The target is ribosomal RNA large subunit methyltransferase H, a bacterial enzyme that methylates 23S rRNA. The site is an exposed β-strand edge with its neighboring strands and flanking helices, a surface rich in arginine and lysine.

Target sequence: MRMQLLMIGKTRRPEMRAIIDDYVNRIRRSCAIEILEVRDAEAALKKLEANRAATAILLDADGRSFDSNAFAKWLGELRDRGTRQVIFICGNADGFPESLRERVSQRISLSAMTLSHELVRAVLAEQIYRAFAILSGSPYPK

The starting minibinder, 89 residues long: GRKEEIKEVLKEYLGVTAEYGDNGYSMTLYADEDDETDEKDENYNLYRDIKEEILEEAFENGVEMTNEVLADLHYKVVKKLEKKIKERQ

In silico complex, binder last:
């Protein structure tokens, strides 16, 4: 199973980019992962249409909530049923337009509290790393 | 060097700009929508398939995934991509 973090808009804060890069670098030791940044939601839609076989998931406050163990279990279930690629779509400050929300039916939420869009990206990277640690039975380095 | 060659191949055939993070190993791709074509989208799918093949084989063979090994494997992915595209032309 391979992963893409599809980010709508650049991660502009250098501290957030550093955190994301650190966790992604840890994840790539266990799973193929890439970060793809696109200008806007229309560009994201074009990438999704060019890759219709992927399982696409919006990071959306209205999405399914998880604790870390449930998230790891859910990600493991995707892998176990033969999912080849998972795309996590991370929005910009404006959220997602209806066209994107209609195209992508699966939605997850990382917090009941409102988070800035760049912080969501960092939290996502950390939780993916934690999920692989849980699935492998390895301790998560604090 | 290898990083510059990787950037050139990905830009030429996939229409993406690659940037390495401060650690020198993390890579972010930036899509240029003005440079998007059906051929570049097909090449991107080929890139992902080659990457899956090479990395999954390495994982299955118990390869220790150090940063240097991952960089070497990624270079192999990019070189295989370039070769397959040129053979298609």
């Amino acid at each position: 199973m391979r992963m893409q973090l599809l980010m709508i808009g650049k991660t502009r804060r250098p501290e957030m980019r550093a955190i994301i890069d650190d966790y992604v670098n840890r994840i790539r030791r266990s799973c193929a992962i890439e970060i793809l940044e696109v200008r806007d939601a229309e560009a994201a839609l074009k990438k999704l249409e060019a890759n219709r076989a992927a399982t696409a998931i919006l990071l959306d406050a209205d999405g399914r909530s998880f604790d870390s163990n449930a998230f790891a279990k859910w990600l493991g279930e995707l892998r176990d049923r033969g999912t080849r690629q998972v795309i996590f779509i991370c929005g910009n400050a404006d959220g997602f337009p209806e066209s994107l929300r209609e195209r992508v039916s699966q939605r997850i939420s990382l917090s009941a509290m409102t988070l800035s869009h760049e912080l969501v990206r960092a939290v996502l990277a950390e939780q993916i790393y934690r999920a692989f640690a849980i699935l492998s039975g390895s301790p998560y380095p604090k | 060097g290898r990083k510059e060659e990787i950037k050139e191949v990905l830009k030429e055939y996939l229409g993406v700009t690659a940037e390495y993070g401060d650690n020198g190993y993390s890579m972010t791709l930036y899509a240029d929508e003005d440079d998007e074509t059906d051929e570049k989208d097909e090449n991107y799918n080929l890139y992902r398939d080659i990457k899956e093949e090479i990395l999954e084989e390495a994982f299955e063979n118990g390869v220790e995934m150090t940063n240097e090994v991952l960089a070497d494997l990624h270079y192999k992915v990019v070189k295989k991509l370039e070769k397959k595209i040129k053979e298609r032309q």

All the structures here are computed, and every effect on binding is judged from those models, with nothing measured. Substitutions are always in the binder, and each mutant is made from and compared with the baseline, the best design up to that point.

We begin with D49Y, in the binder's second helix, where the aspartate forms salt bridges with target R2 and R84. The mutant is predicted to bind far less strongly than the baseline. It cannot be placed reliably on the target, probably because a bulky, neutral ring is no replacement for a carboxylate between arginines.

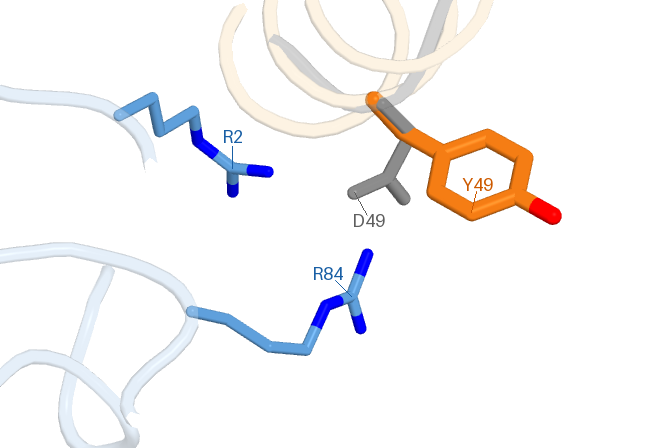
D49Y overlaid on the baseline pose near target R2 and R84, with the old side chain gray, the new one orange and target residues blue. Here and below, any dashes link polar atoms that lie close in one sampled model; some don't hold up in repeat predictions, and the text doesn't count them.

E52H, a turn further along, replaces a glutamate that lies against target R2 and pairs with both R2 and R84. Predicted affinity drops steeply. The histidine only grazes target R2, and binder S26 loses its hydrogen bond to the backbone of target D21. The missing negative charge is the likely cause.

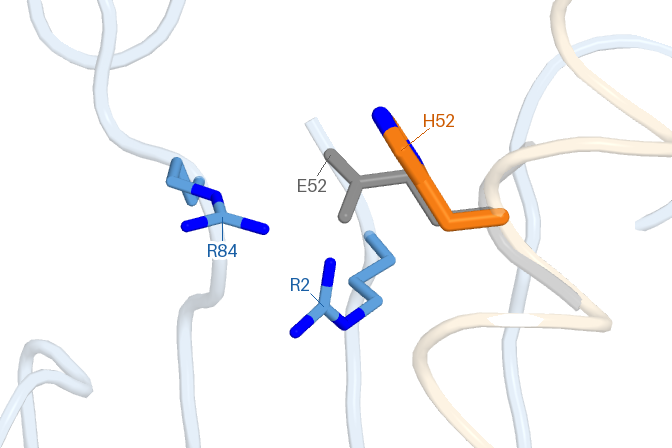
E52H beside target R2 and R84.

E33L changes a loop glutamate resting against target R39 and A43. In the model, this seems to hurt binding. Leucine keeps only the A43 contact. Elsewhere, binder Y44 slips off target E34 and L36, although new hydrogen bonds reach target Q4 and N51. The cost may lie in that rearrangement as much as in the loop.

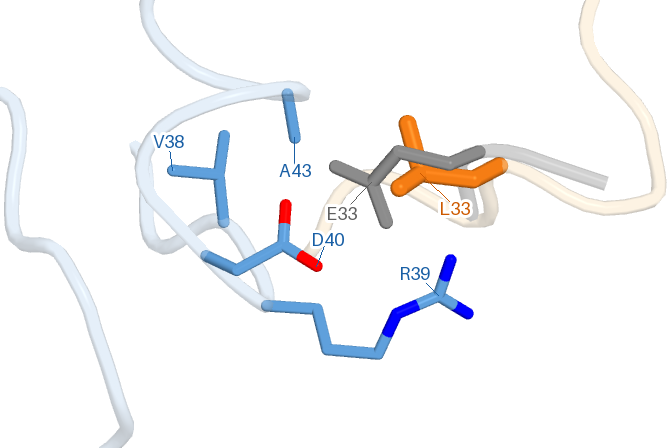
E33L with target V38, R39, D40 and A43.

Y20F+Y25V+L29G+D34I includes one central interface residue, binder L29, which pairs its backbone with target I35 and E37 and leans on L36. Binder Y25 skims target N25 and R28, binder D34 skims target R39, and binder Y20 makes no lasting contact. Together the changes greatly decrease computed affinity, and no dependable complex emerges. Glycine could loosen the pairing strand, but its effect is not isolated.

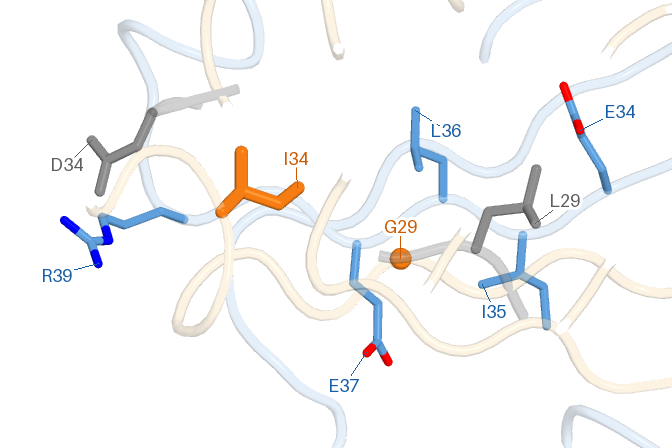
L29G and D34I along target E34 to E37 and R39.

Y30D, on that same binder strand, removes a ring that lies against target K10 and E37 and hydrogen-bonds to R17. Binding is expected to be badly compromised. The model finds no convincing placement; presumably aspartate gives up the ring's packing while bringing a negative charge close to target E37.

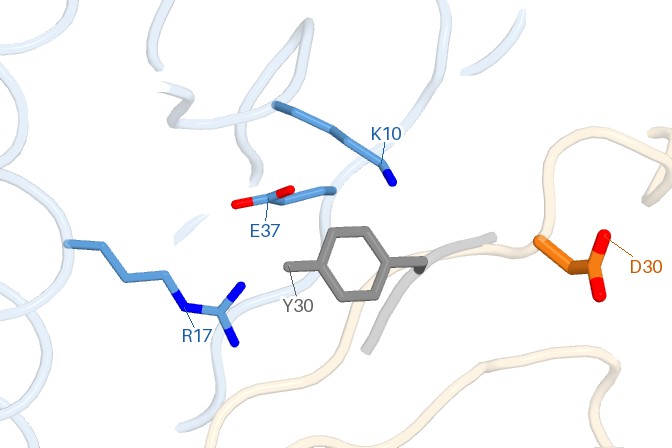
Y30D overlaid on the baseline pose, with target K10, R17 and E37.

F59I sits toward the end of the second helix, where phenylalanine covers target R29, S30 and C31. This mutant is predicted to bind more strongly and becomes the baseline. Isoleucine touches only S30, but binder L55 now reaches target C31, binder R48 meets target E34, and binder E52 hydrogen-bonds to the backbone of target M1. Some other contacts lapse, yet the smaller side chain may let the helix seat better overall.

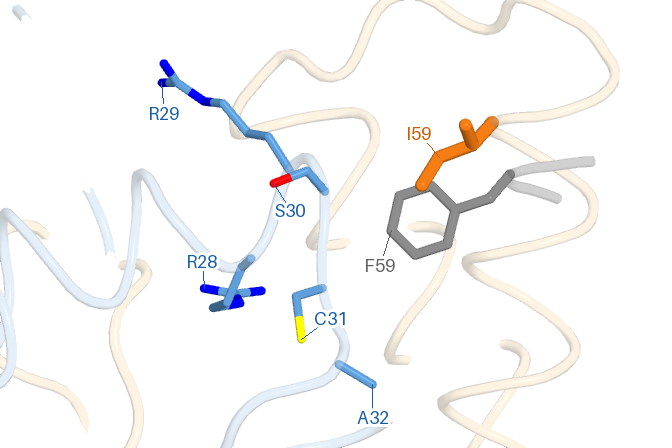
F59I against target R28 through A32.

L70Q alters a third-helix leucine nestled against target R28 and R29. Modelled affinity falls sharply. Glutamine makes only glancing contact with these and target N25. Arginines have long aliphatic stems, and leucine probably suits them better than a polar amide does.

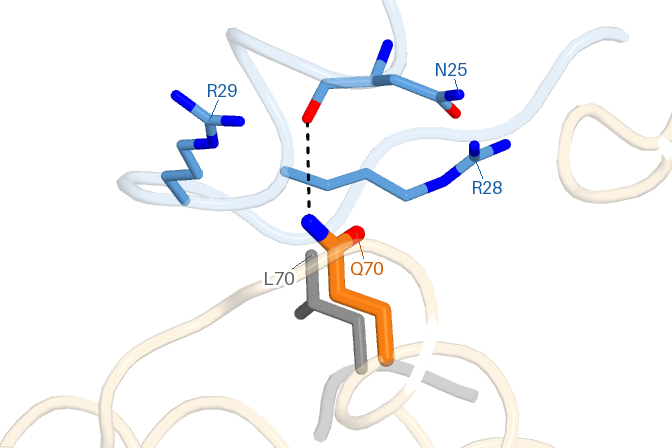
L70Q near target N25, R28 and R29.

R48L replaces a second-helix arginine that forms a salt bridge with target E34, hydrogen-bonds to target Q85 and lies against the like-charged target R2. By prediction it helps binding, and it is carried forward. Leucine contacts target R2 and E34, while binder Y44 gains a hydrogen bond to target Q4 and binder K51 one to the backbone of target I33. Relief of charge repulsion, with packing preserved, plausibly outweighs the polar contacts given up.

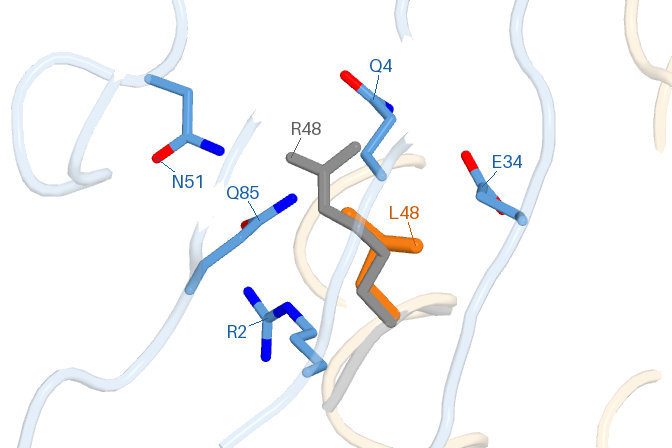
R48L among target R2, Q4, E34, N51 and Q85.

Next is E33A+E36Q+N45Q+I54V. In this baseline, binder E33 pairs with target R39 but sits near the acidic D40, and binder E36 brushes target K46 and K47. Binder N45 hydrogen-bonds to the backbone of target A50, while I54 has no regular partner on the target. The combination increases predicted affinity, and all four substitutions join the baseline.

Binder A33 now touches target A43 and hydrogen-bonds through its backbone to K46. Binder Q36 lies along target K46 and K47, bonding to the K46 backbone, and binder Q45 bonds to target R2 and contacts N51. V54 still does not engage the target. The loop seems to fit the target helix more closely, though no single substitution can take the credit.

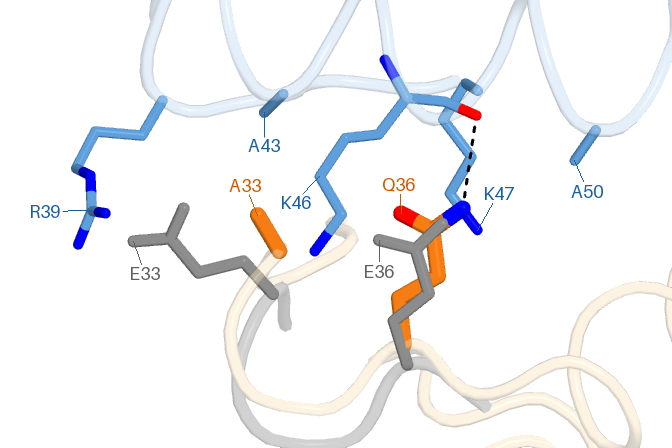
E33A and E36Q with target R39, A43, K46, K47 and A50.

D49L returns to the aspartate bridging target R2 and R84. With this change, binding is expected to suffer severely, and the binder has no well-defined position. Since both an aromatic and an aliphatic replacement fare badly, the charge is probably what matters.

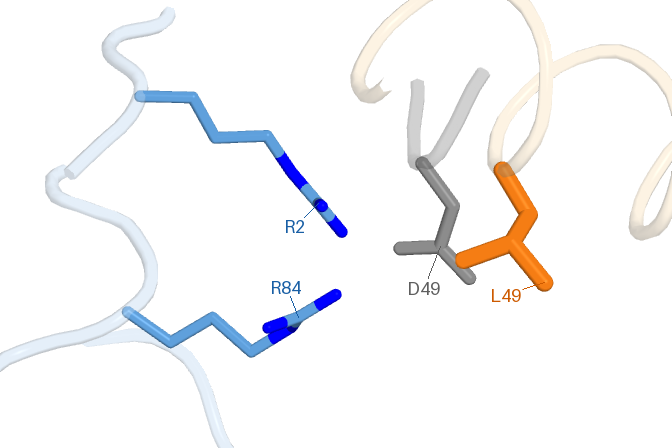
D49L overlaid on the baseline pose, beside target R2 and R84.

A31V+Q36F+D41E+L48M changes four contact residues. Binder A31 pairs its backbone with target E37, and binder Q36 lies along target K46 and K47. Binder D41 pairs with target K47 and touches A50, and binder L48 meets target R2. The mutant is predicted to bind about as strongly as the baseline, which stays unchanged.

The backbone pairing and salt bridge survive. Valine adds contact with target L36 and V38, phenylalanine with target A50, and methionine with target A32 to E34. However, binder A33 leaves target A43 and binder Y44 leaves target E34, so gains and losses may cancel.

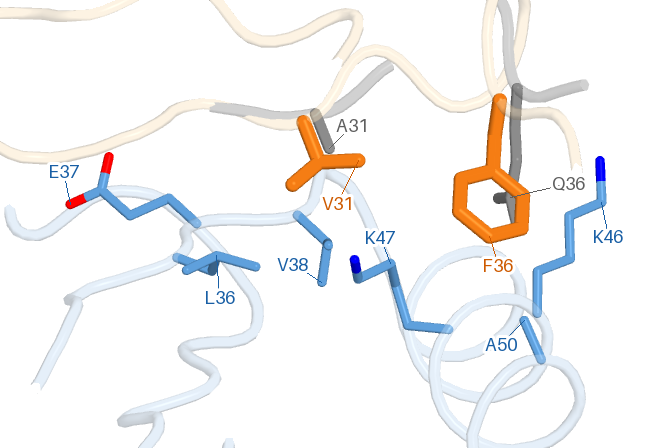
A31V and Q36F with target L36 to V38, K46, K47 and A50.

In A33I+D34G+L48H+E52I, the alanine had engaged target A43 and K46, the leucine target R2, and the glutamate target R2 and the M1 backbone; the aspartate had no consistent contact. Computed affinity decreases greatly, and the binding mode becomes uncertain. Loss of the acid at binder position 52 is a reasonable suspect, but this mutant cannot separate the four changes.

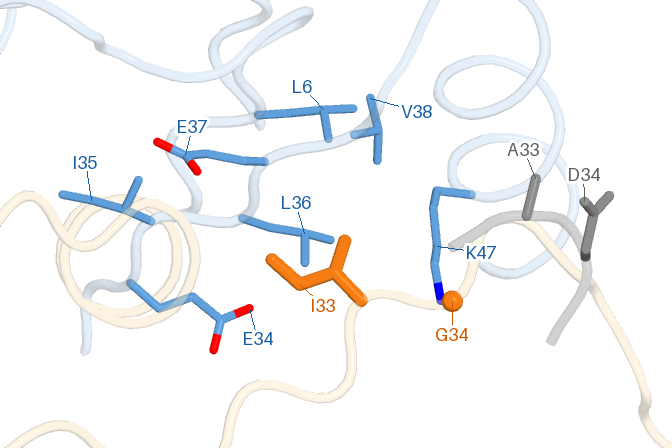
A33I and D34G overlaid on the baseline pose, near target E34 to V38 and K47.

E52I alone replaces the glutamate that pairs with target R2 and bonds to the M1 backbone. It appears to hurt predicted binding badly, again leaving no trustworthy complex. This substitution is therefore enough to account for the previous result. Taken with E52H, it suggests that the position needs a carboxylate.

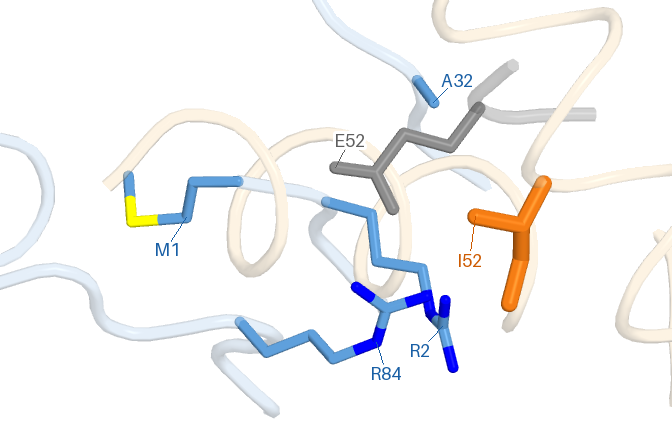
E52I overlaid on the baseline pose, with target M1, R2, A32 and R84.

Y44F removes the hydroxyl from a second-helix tyrosine that hydrogen-bonds to target Q4 and E34 and rests on E34 and L36. The change leaves modelled affinity essentially unaltered and is not kept. Phenylalanine contacts target L36 and K47, and binder L29 gains contact with target L36, while binder K51 loses its salt bridge to target E34. The hydroxyl seems dispensable, perhaps because nonpolar packing compensates.

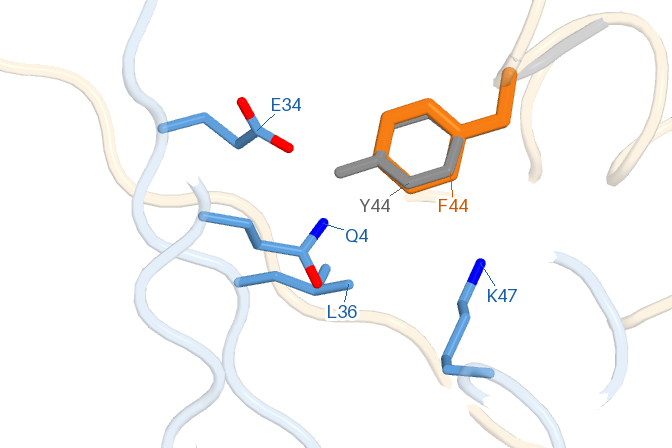
Y44F among target Q4, E34, L36 and K47.

M65Y lies in the loop before the third helix, where methionine rests against target R29 and bonds to it through the backbone. Binding would be heavily compromised, according to the prediction. No reliable arrangement is available to show why, though a rigid ring may not fit where a flexible chain does.

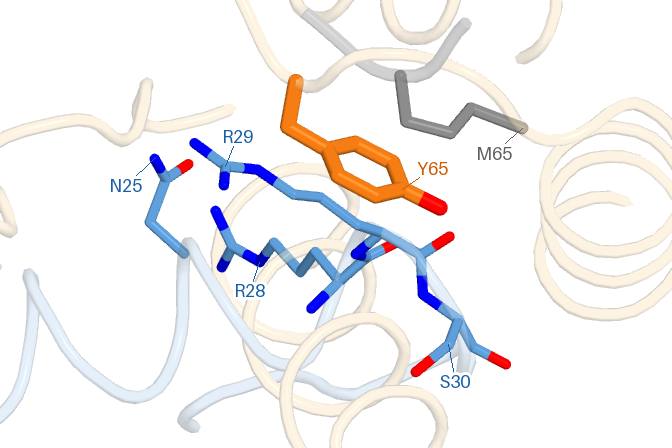
M65Y overlaid on the baseline pose, near target N25, R28, R29 and S30.

S26R+Y30N+Q36W+M65D spans the interface: serine contacts target D21, tyrosine target K10 and E37, glutamine target K46 and K47, and methionine target R29. The mutant is predicted to bind much less strongly. Arginine still touches target D21 and tryptophan target K47, but the old hydrogen bonds are gone. Asparagine hardly reaches its neighbors, aspartate disengages, and binder L29 loses its backbone pairing with target I35. Positions 30 and 65 were each sensitive alone, so both may contribute.

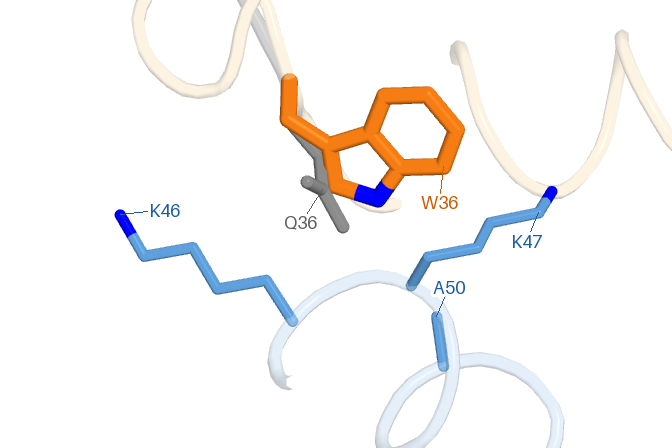
Q36W beside target K46, K47 and A50.

D41E+L55Y+L81F+K84E alters the aspartate contacting target K47 and A50, a leucine lying on target C31 and A32, and two third-helix residues without persistent target contacts. Predicted affinity falls a long way. Binder E41 keeps the salt bridge, Y55 shifts to target R28 and A32, and the binder loop loses contacts with target A43 and K46. D41E appeared earlier in a neutral combination, which casts suspicion on the bulky tyrosine, although the third-helix changes could also affect the fold.

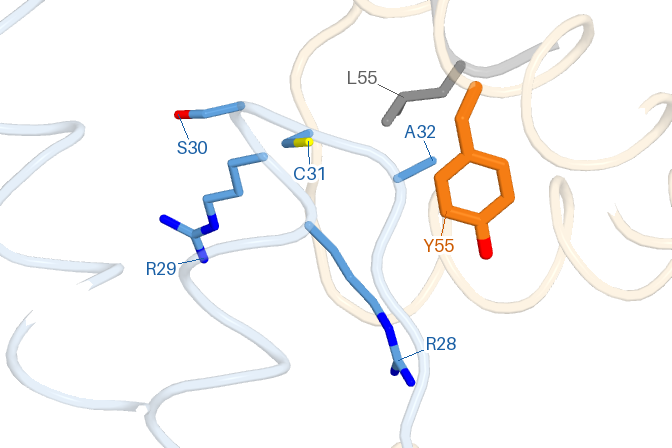
L55Y against target R28 through A32.

E19R reverses the charge of a first-strand glutamate that forms a salt bridge with target R17. In the model this looks very damaging to binding, and the binder's placement becomes unreliable. The simplest reading is that an attraction has become a repulsion between arginines.

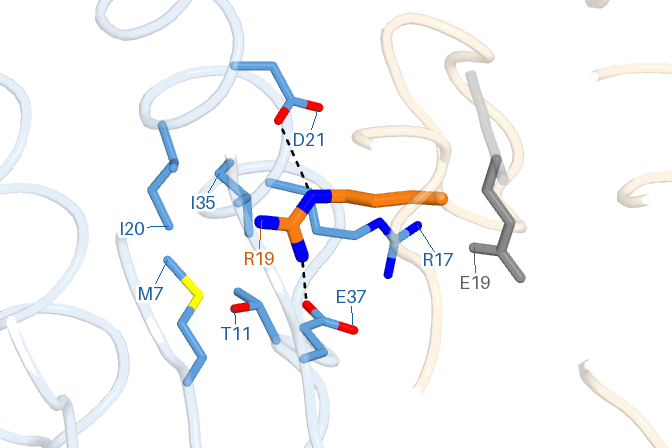
E19R with target R17 and nearby T11, I20, D21 and E37.

The best design overall is E33A+E36Q+N45Q+R48L+I54V+F59I. Its interface is modelled with confidence, and it is predicted to bind far better than the starting design.

Its sequence: GRKEEIKEVLKEYLGVTAEYGDNGYSMTLYADADDQTDEKDENYQLYLDIKEEVLEEAIENGVEMTNEVLADLHYKVVKKLEKKIKERQ

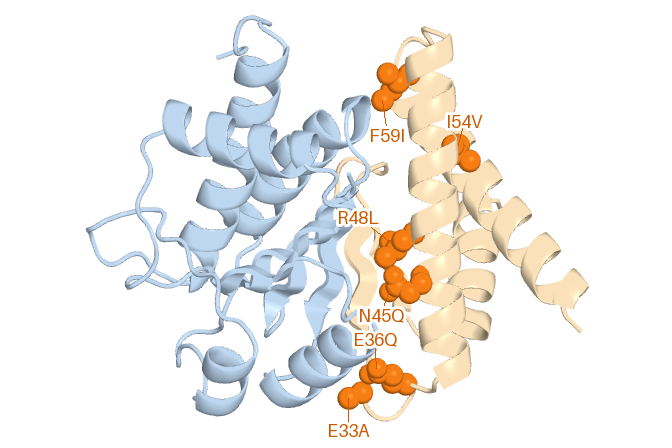
The final complex, with the target pale blue, the binder pale orange and side chains that differ from the start as orange spheres.

For this target, the predictions favor a binder strand whose residues 29 and 31 pair with the backbone of target I35 and E37, with an aromatic ring at binder position 30. They favor acids at binder positions 49 and 52, facing the target's R2 and R84 patch, and at 19, facing target R17. Binder position 48, also beside target R2, does better with leucine than with arginine.

Along target R28 to A32, the models prefer medium-sized nonpolar side chains: binder L55, I59, M65 and L70. Binder A33, Q36 and Q45 are favored as part of a group along target A43 to N51, and binder position 44 accepts tyrosine or phenylalanine. The predictions argue against removing or reversing the acids at 19, 49 and 52, putting small polar residues at 30 or glutamine at 70, and placing aromatic rings at 59 or 65. With less certainty, they also discourage tyrosine at 55 and glycine in the pairing strand.